The target is a KH domain-containing protein from Bdellovibrio.

Target sequence: MSEQEKLDARETGKKILHSILHEMLDHAEKVCVEYSVGDRTTVYKVNCHPQSLGQLIGSKGKNIGGIRAVISAMMARKGIRAIIEIPYVAHNNTRMEFSE

Starting nanobody binder, numbered sequentially rather than by an antibody scheme: QVQLQESGGGLVQAGGSLRLSCTYSGQTDDIALLGWFRQAPGKERETVATIFTGDGHTQYADAVKGRFTISRDNAKDTVYLEMNSLKPEDTAVYYCASFAGESGRGLRWNWGQGTQVTVSS

Folding the sequences together gives this model.
């Protein structure tokens, strides 16, 4: 697969991932998807509004786990290993928790 | 509600290794993510490493990649942080935390009390 075909596939993955999250999450205007190309792995980085983090992850992690599985399968058909990270899981989001 | 208790912190020389442990209990069936976080004096609390309970996926802060490893022992309700090649900038209070995506008690982070790690040169 040419480098151009790989770039096109990564951009398609970014668009699909963004579209799923935009439809799934409250505060959709805060959804941001970027990616970086590492050694043999494409890393999609996802951010959302802190109040939407629960929706992104889902009960017992089912939502993020399902999204990872679909994106991984889709990208694998193009010969690309892809993973999804939520780089700011606890940064600003943990300031919304109850304190005792 | 989830209770978390860290252990294994201490004083270590640069280049050394340390293993942190965190035992969690309570309403643990709904935990979606477990993680280690740290706060150095004058800095904001930052993510160190996380593990998703559903698929076992792990994430690491760039500053610790290749040096730290998060792992989970489901039989013991314990999550670990193996810290190797420690540097003075790793000095911080390390917190264990859980995130429940959904539960009868609502969506929330639950935090341990923290354990001090001090890395001397």

All structures and outcomes described here are a model's predictions and have not been verified by measurement.

The first trial made the replacement Phe52Asp in the binder's CDR2, where the phenylalanine lay against the target's Ile57, Ile64, Arg68 and Ile86. Predicted binding strength was lower than for the starting design, which remained the current lead. The aspartate formed a salt bridge with Arg68 but left the isoleucines, and the binder shifted its pose. An ion pair was apparently poor compensation for uncovering a hydrophobic patch.

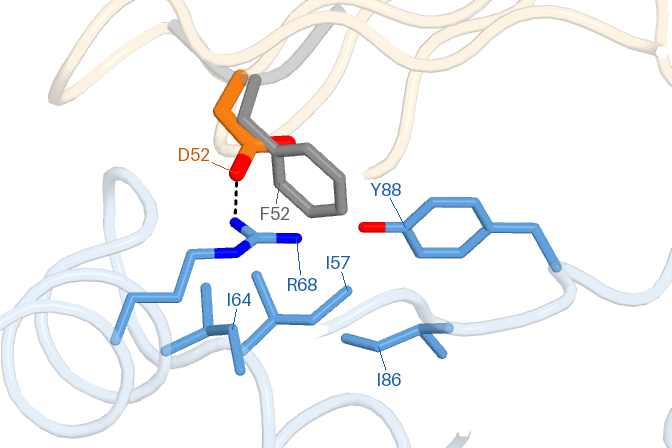
Phe52Asp is shown with the old side chain in gray, the new one in orange, and target residues Ile57, Ile64, Arg68, Ile86 and Tyr88 in blue. The close-ups each come from a single predicted structure, whose polar contacts are dashed; the discussion ignores those that don't recur across predictions.

Trial 2 tested Gln59Leu, also in CDR2. The glutamine rested on the target's Glu85 and hydrogen-bonded to Arg68 and the backbone of Ile86. The variant was predicted to lower affinity sharply, and the model could no longer place the binder with confidence. Leucine's side chain cannot form hydrogen bonds, so it probably removed a polar anchor.

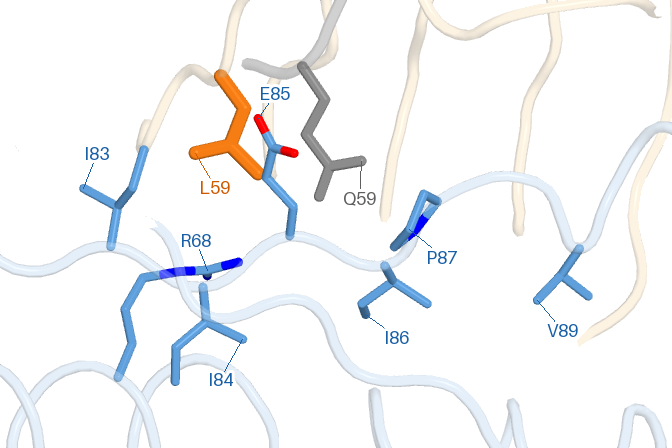
Gln59Leu is shown with target Arg68, Ile83 to Pro87, and Val89.

Trial 3 introduced Leu107Ser in CDR3, at a residue that only grazed the target's Gly54. Binding was expected to increase, and the variant became the current lead. Serine grazed Gly54 too, so the contacts did not explain the gain. A small polar residue may simply have suited a position with so little to pack against.

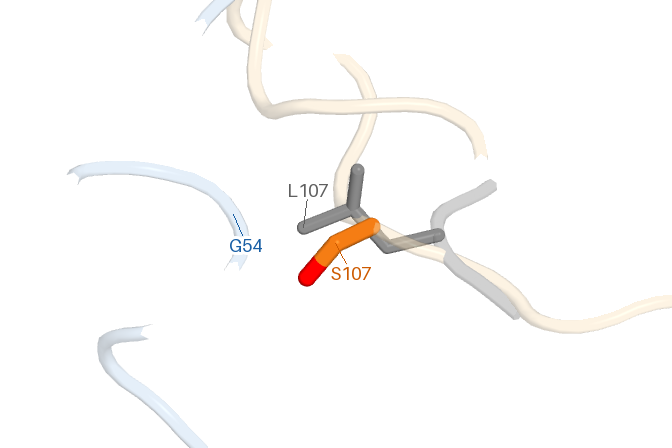
Leu107Ser is shown with target Gly54.

Trial 4 made Gly101Tyr in CDR3, where the glycine lay just within reach of the target's Gly54, Gly58 and Ser59. Modelled binding was stronger than for the current lead, and the tyrosine was carried forward. It packed against target Gly54, Gln55 and Gly58, while the binder's His57 picked up target Ile83. Glycines leave the backbone exposed, and a flat ring probably covered that surface well.

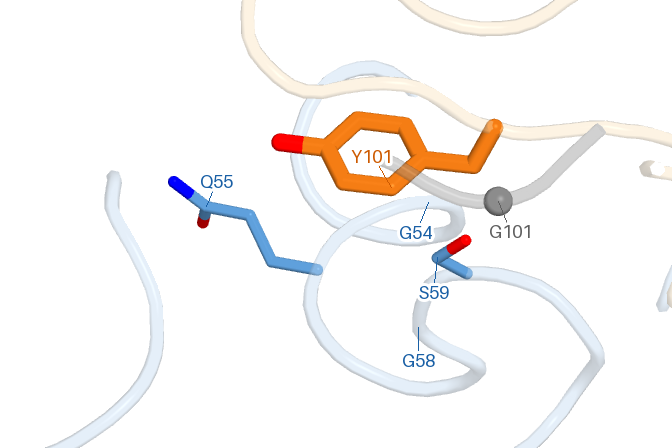
Gly101Tyr is shown with target Gly54, Gln55, Gly58 and Ser59.

Trial 5 tested Tyr101Arg, exchanging the ring that covered the target's Gly54, Gln55 and Gly58. The replacement was predicted to reduce affinity greatly. Arginine reached the same residues and even hydrogen-bonded to the Gly54 backbone, so the contacts alone gave no explanation. Its flexibility, or its positive charge near the target's Lys60, may have been costly.

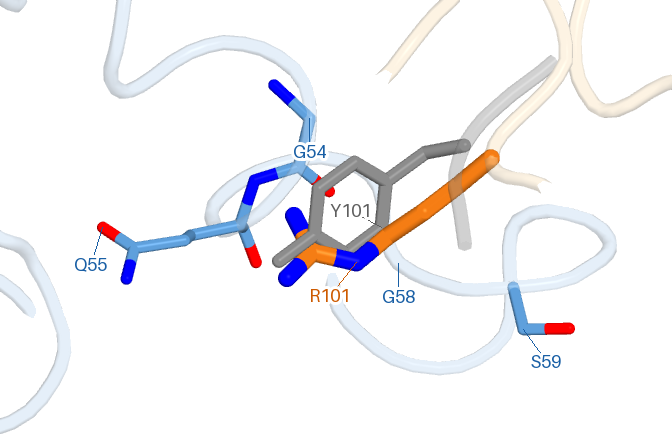
Tyr101Arg is shown with target Gly54, Gln55, Gly58 and Ser59.

Trial 6 combined Asp30Asn+Phe99Leu. Asp30 in CDR1 brushed the target's Lys60, while Phe99 in CDR3 sat on target Leu53, Gly54 and Ile57. Binding was expected to fall far below that of the current lead. Asn30 lightly touched Ser59 and Lys60, and Leu99 kept only Leu53. The binder's Gly54 gained a backbone hydrogen bond with Lys60, but its His57 lost hold of target Ile83 and Ile84. Reduced packing at position 99 was a plausible cause, though the loss of charge at position 30 could have contributed.

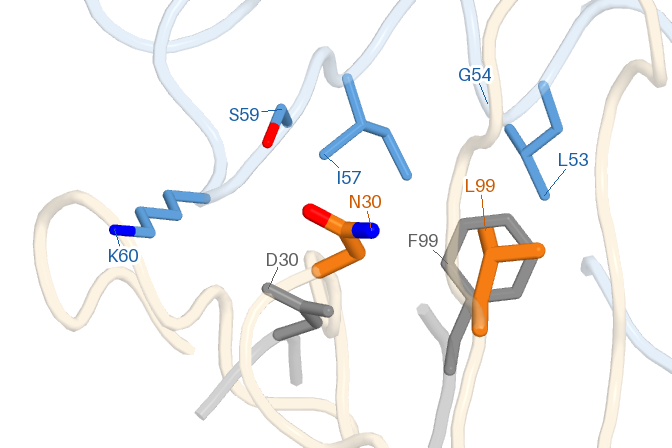
Asp30Asn+Phe99Leu is shown with target Leu53, Gly54, Ile57, Ser59 and Lys60.

Trial 7 paired Asp29Asn+Phe52Arg. Asp29 in CDR1 made only slight contact with the target's Lys60, whereas Phe52 covered the isoleucine patch and Arg68. Predicted binding was far weaker, and no reliable pose emerged. A positive charge among isoleucines and beside another arginine seemed the likelier problem, but this trial could not separate the two replacements.

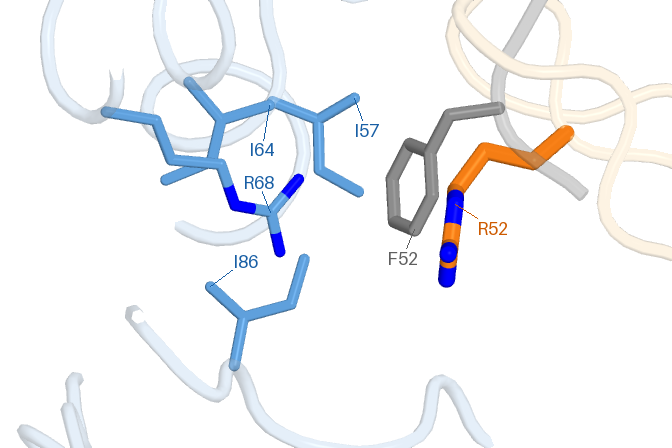
Phe52Arg is shown with target Ile57, Ile64, Arg68 and Ile86.

Trial 8 made Leu33Glu+Thr50Leu, in CDR1 and CDR2 respectively, where both original residues skimmed the target's Val89. The pair was predicted to lower affinity. Glu33 just reached target Ile57, and Leu50 found no lasting contact. In the binder's framework, Thr47 gained target Tyr88 while Phe37 lost Ala90. A carboxylate near hydrophobic residues may have been unfavorable, although either replacement could have been responsible.

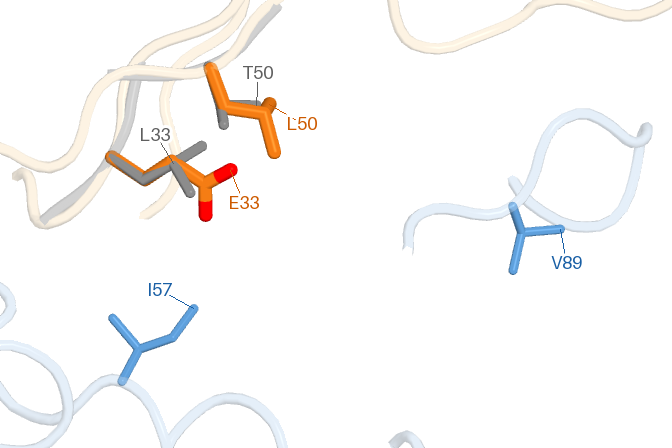
Leu33Glu+Thr50Leu is shown with target Ile57 and Val89.

Trial 9 tested His57Phe+Arg108Lys. His57 in CDR2 lay against the target's Arg68 and Ile83 and hydrogen-bonded to the Ile84 backbone, while Arg108 in CDR3 had no stable target contact. Binding was expected to strengthen, and both replacements entered the current lead. Phe57 gave up the hydrogen bond but spread across Arg68, Ile83, Ile84 and Glu85, and Lys108 stayed unengaged. The binder's Leu33 also settled onto target Val89, and its Gly54 formed a backbone hydrogen bond with Lys60. Broader packing along the target's strand was a reasonable explanation, though His57Phe was not tested alone.

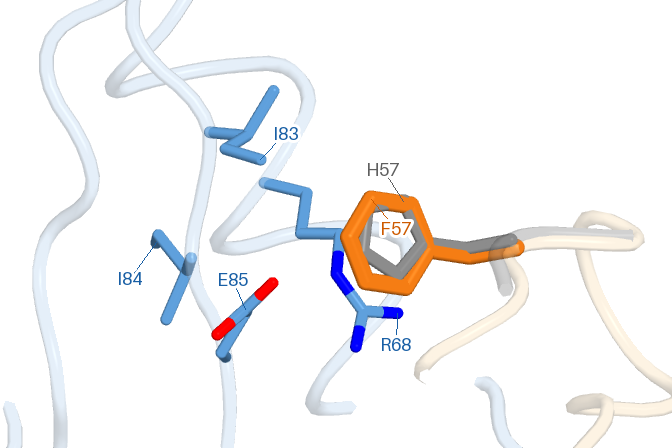
His57Phe is shown with target Arg68, Ile83, Ile84 and Glu85.

Trial 10 made Tyr101Thr, again replacing the ring over the target's Gly54, Gln55 and Gly58. Computed binding strength was lower than for the current lead. Threonine kept both glycines and hydrogen-bonded to the Gly58 backbone, but missed Gln55. The binder's Trp109 gained target Leu53, while the contacts newly made by binder Leu33 and Gly54 disappeared. As with arginine, a hydrogen bond did not seem to substitute for the ring.

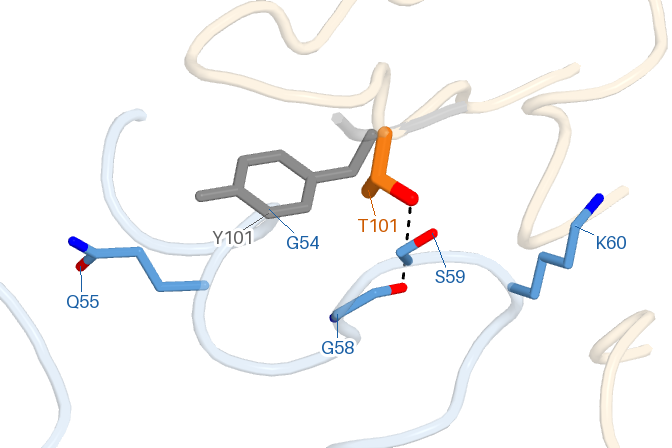
Tyr101Thr is shown with target Gly54, Gln55, Gly58, Ser59 and Lys60.

Trial 11 tested Gln59Val, where the glutamine still rested on the target's Glu85 and bonded to the Ile86 backbone. The variant was predicted to cut affinity severely. Valine kept the packing but lost the bond. Although the binder's Lys65 gained a salt bridge to Glu85, its Leu33, Phe52 and Gly54 lost target Val89, Ile86 and Lys60, respectively. Together with the leucine result, this suggested that the glutamine's amide held the surrounding interface in register.

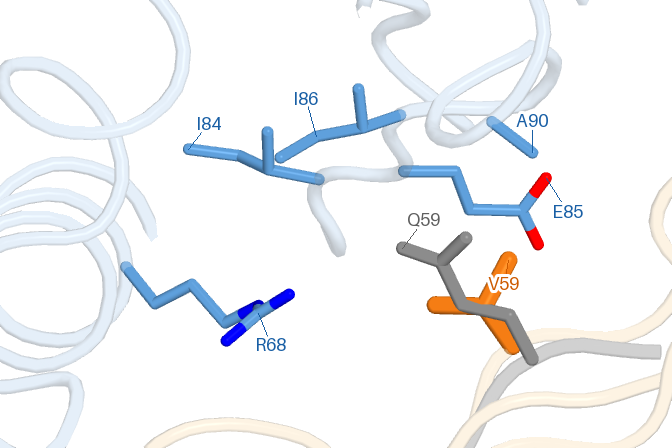
Gln59Val is shown with target Arg68, Ile84, Glu85, Ile86 and Ala90.

Trial 12 combined Asp30Gln+Arg105Lys. Asp30 brushed the target's Ser59 and Lys60, and Arg105 in CDR3 had no regular partner on the target. Binding was expected to stay about level, and the current lead was kept. Gln30 hydrogen-bonded to Ser59, while Lys105 remained free. A bond at the rim competes with water and may have added little. The result also made position 99 the stronger suspect in trial 6.

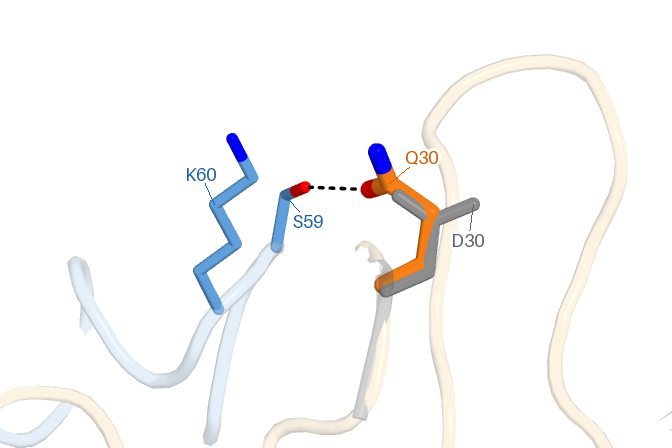
Asp30Gln is shown with target Ser59 and Lys60.

Trial 13 made Leu33Phe, at the residue now packed against the target's Val89. Predicted binding strength was far below that of the current lead. The ring touched both Val89 and target Ile57, and the binder's Arg45 reached target Thr94. However, binder Phe52 lost Ile86, and binder Gly54 lost its bond to Lys60. The larger side chain probably wedged its neighbors out of position.

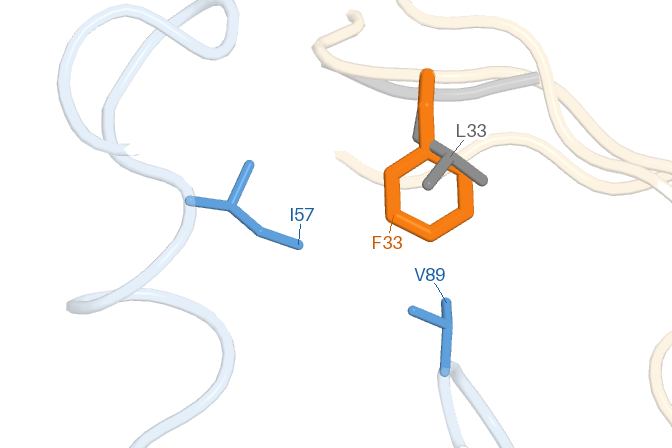
Leu33Phe is shown with target Ile57 and Val89.

Trial 14 tested Phe52Arg alone, removing the ring from the target's Ile57, Ile64, Arg68 and Ile86. It was predicted to be strongly affinity-lowering, and the binder's placement again became uncertain. This replacement could therefore have accounted for trial 7 without Asp29Asn. With both charges disfavored here, the patch appeared to need a hydrophobic partner.

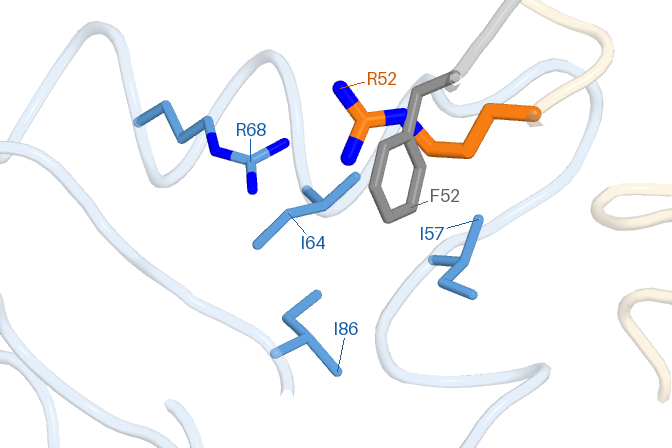
Phe52Arg is shown with target Ile57, Ile64, Arg68 and Ile86.

Trial 15 made Lys108Met, at a CDR3 position with no persistent target contact. Binding was expected to remain roughly the same, so lysine was retained. Methionine found no steady partner either. The position's apparent indifference to charge supported, without proving, the idea that Phe57 drove the gain in trial 9.

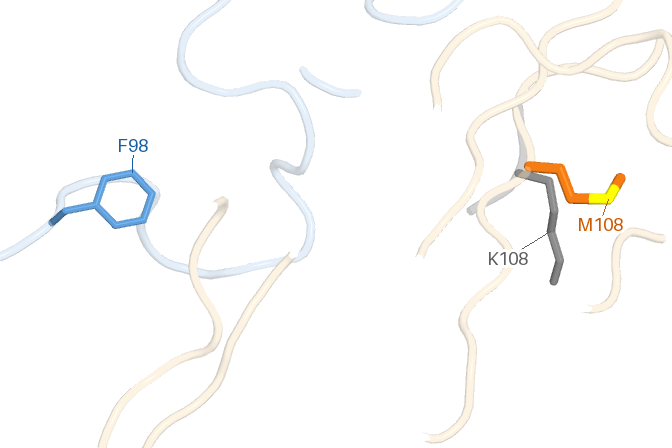
Lys108Met is shown with target Phe98.

Trial 16 tested Tyr101Leu, at the ring lying across the target's Gly54, Gln55 and Gly58. Modelled binding was weaker than for the current lead. Leucine kept the glycines but lost Gln55, so hydrophobicity alone seemed insufficient. A broad, flat side chain best fitted the results at this position.

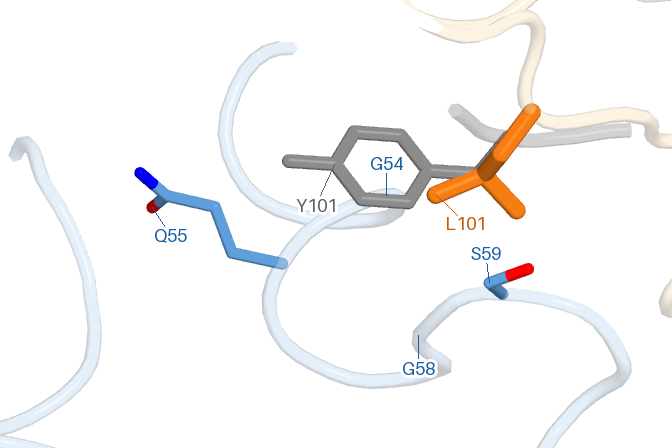
Tyr101Leu is shown with target Gly54, Gln55, Gly58 and Ser59.

Trial 17 paired Glu102Ile+Trp109Tyr in CDR3. Glu102 had no consistent target contact, while Trp109 lay against the target's Val89 and Met96. The variant was predicted to lower affinity. Ile102 stayed unengaged, Tyr109 kept only Met96, and the binder's Phe99 lost target Leu53. The smaller ring probably covered too little, though an effect of Glu102Ile could not be excluded.

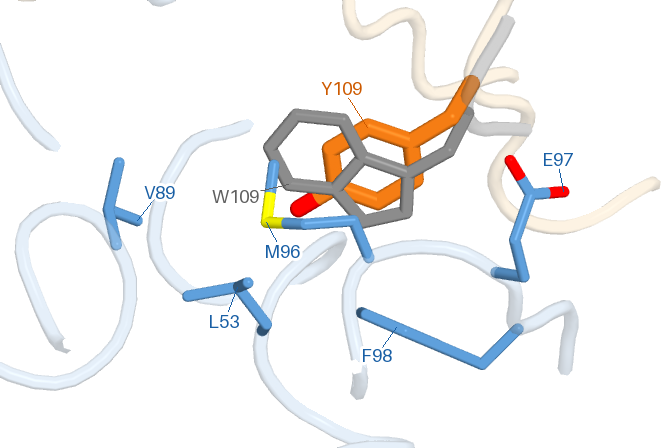
Trp109Tyr is shown with target Leu53, Val89, Met96, Glu97 and Phe98.

The best design overall was the lead from trial 9, carrying His57Phe+Gly101Tyr+Leu107Ser+Arg108Lys. It was predicted to bind far more strongly than the starting design, with a confidently modelled interface.

Final sequence: QVQLQESGGGLVQAGGSLRLSCTYSGQTDDIALLGWFRQAPGKERETVATIFTGDGFTQYADAVKGRFTISRDNAKDTVYLEMNSLKPEDTAVYYCASFAYESGRGSKWNWGQGTQVTVSS

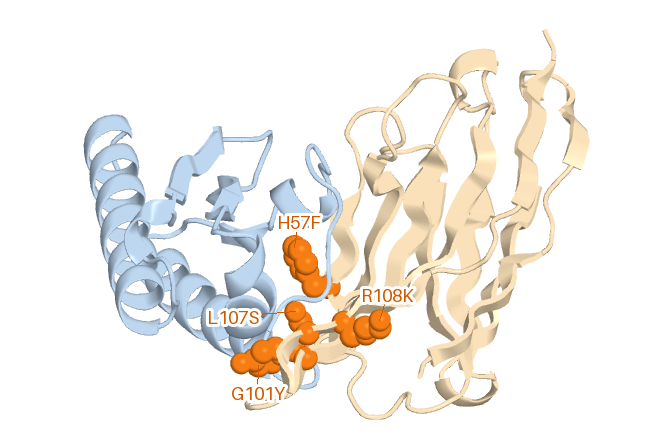
The whole final complex is shown with the target in pale blue, the binder in pale orange, and side chains that differ from the start as orange spheres.

Overall, the predictions favored a binder that laid aromatic rings over this target's hydrophobic patches and exposed backbone. The clearest cases were Phe52 on the target's Ile57, Ile64, Arg68 and Ile86, and Tyr101 across its Gly54, Gln55 and Gly58. Paired replacements gave less direct support for Phe57 along the target's Ile83 to Glu85 strand, Phe99 on its Leu53, Gly54 and Ile57, and Trp109 on its Val89 and Met96. The best-supported polar anchor was the binder's Gln59, bonded to the target's Ile86 backbone. Binder Ala32 and Gly54 against target Lys60, and binder Asp55 in a salt bridge with Arg68, completed the interface but were never varied.

The predictions also favored a moderately sized hydrophobic residue at binder position 33 and serine over leucine at 107, while tolerating some variation at 30, 105 and 108. They argued against charge at 52, aliphatic side chains at 59, added bulk at 33, and giving up the ring at 101, even in exchange for a new hydrogen bond.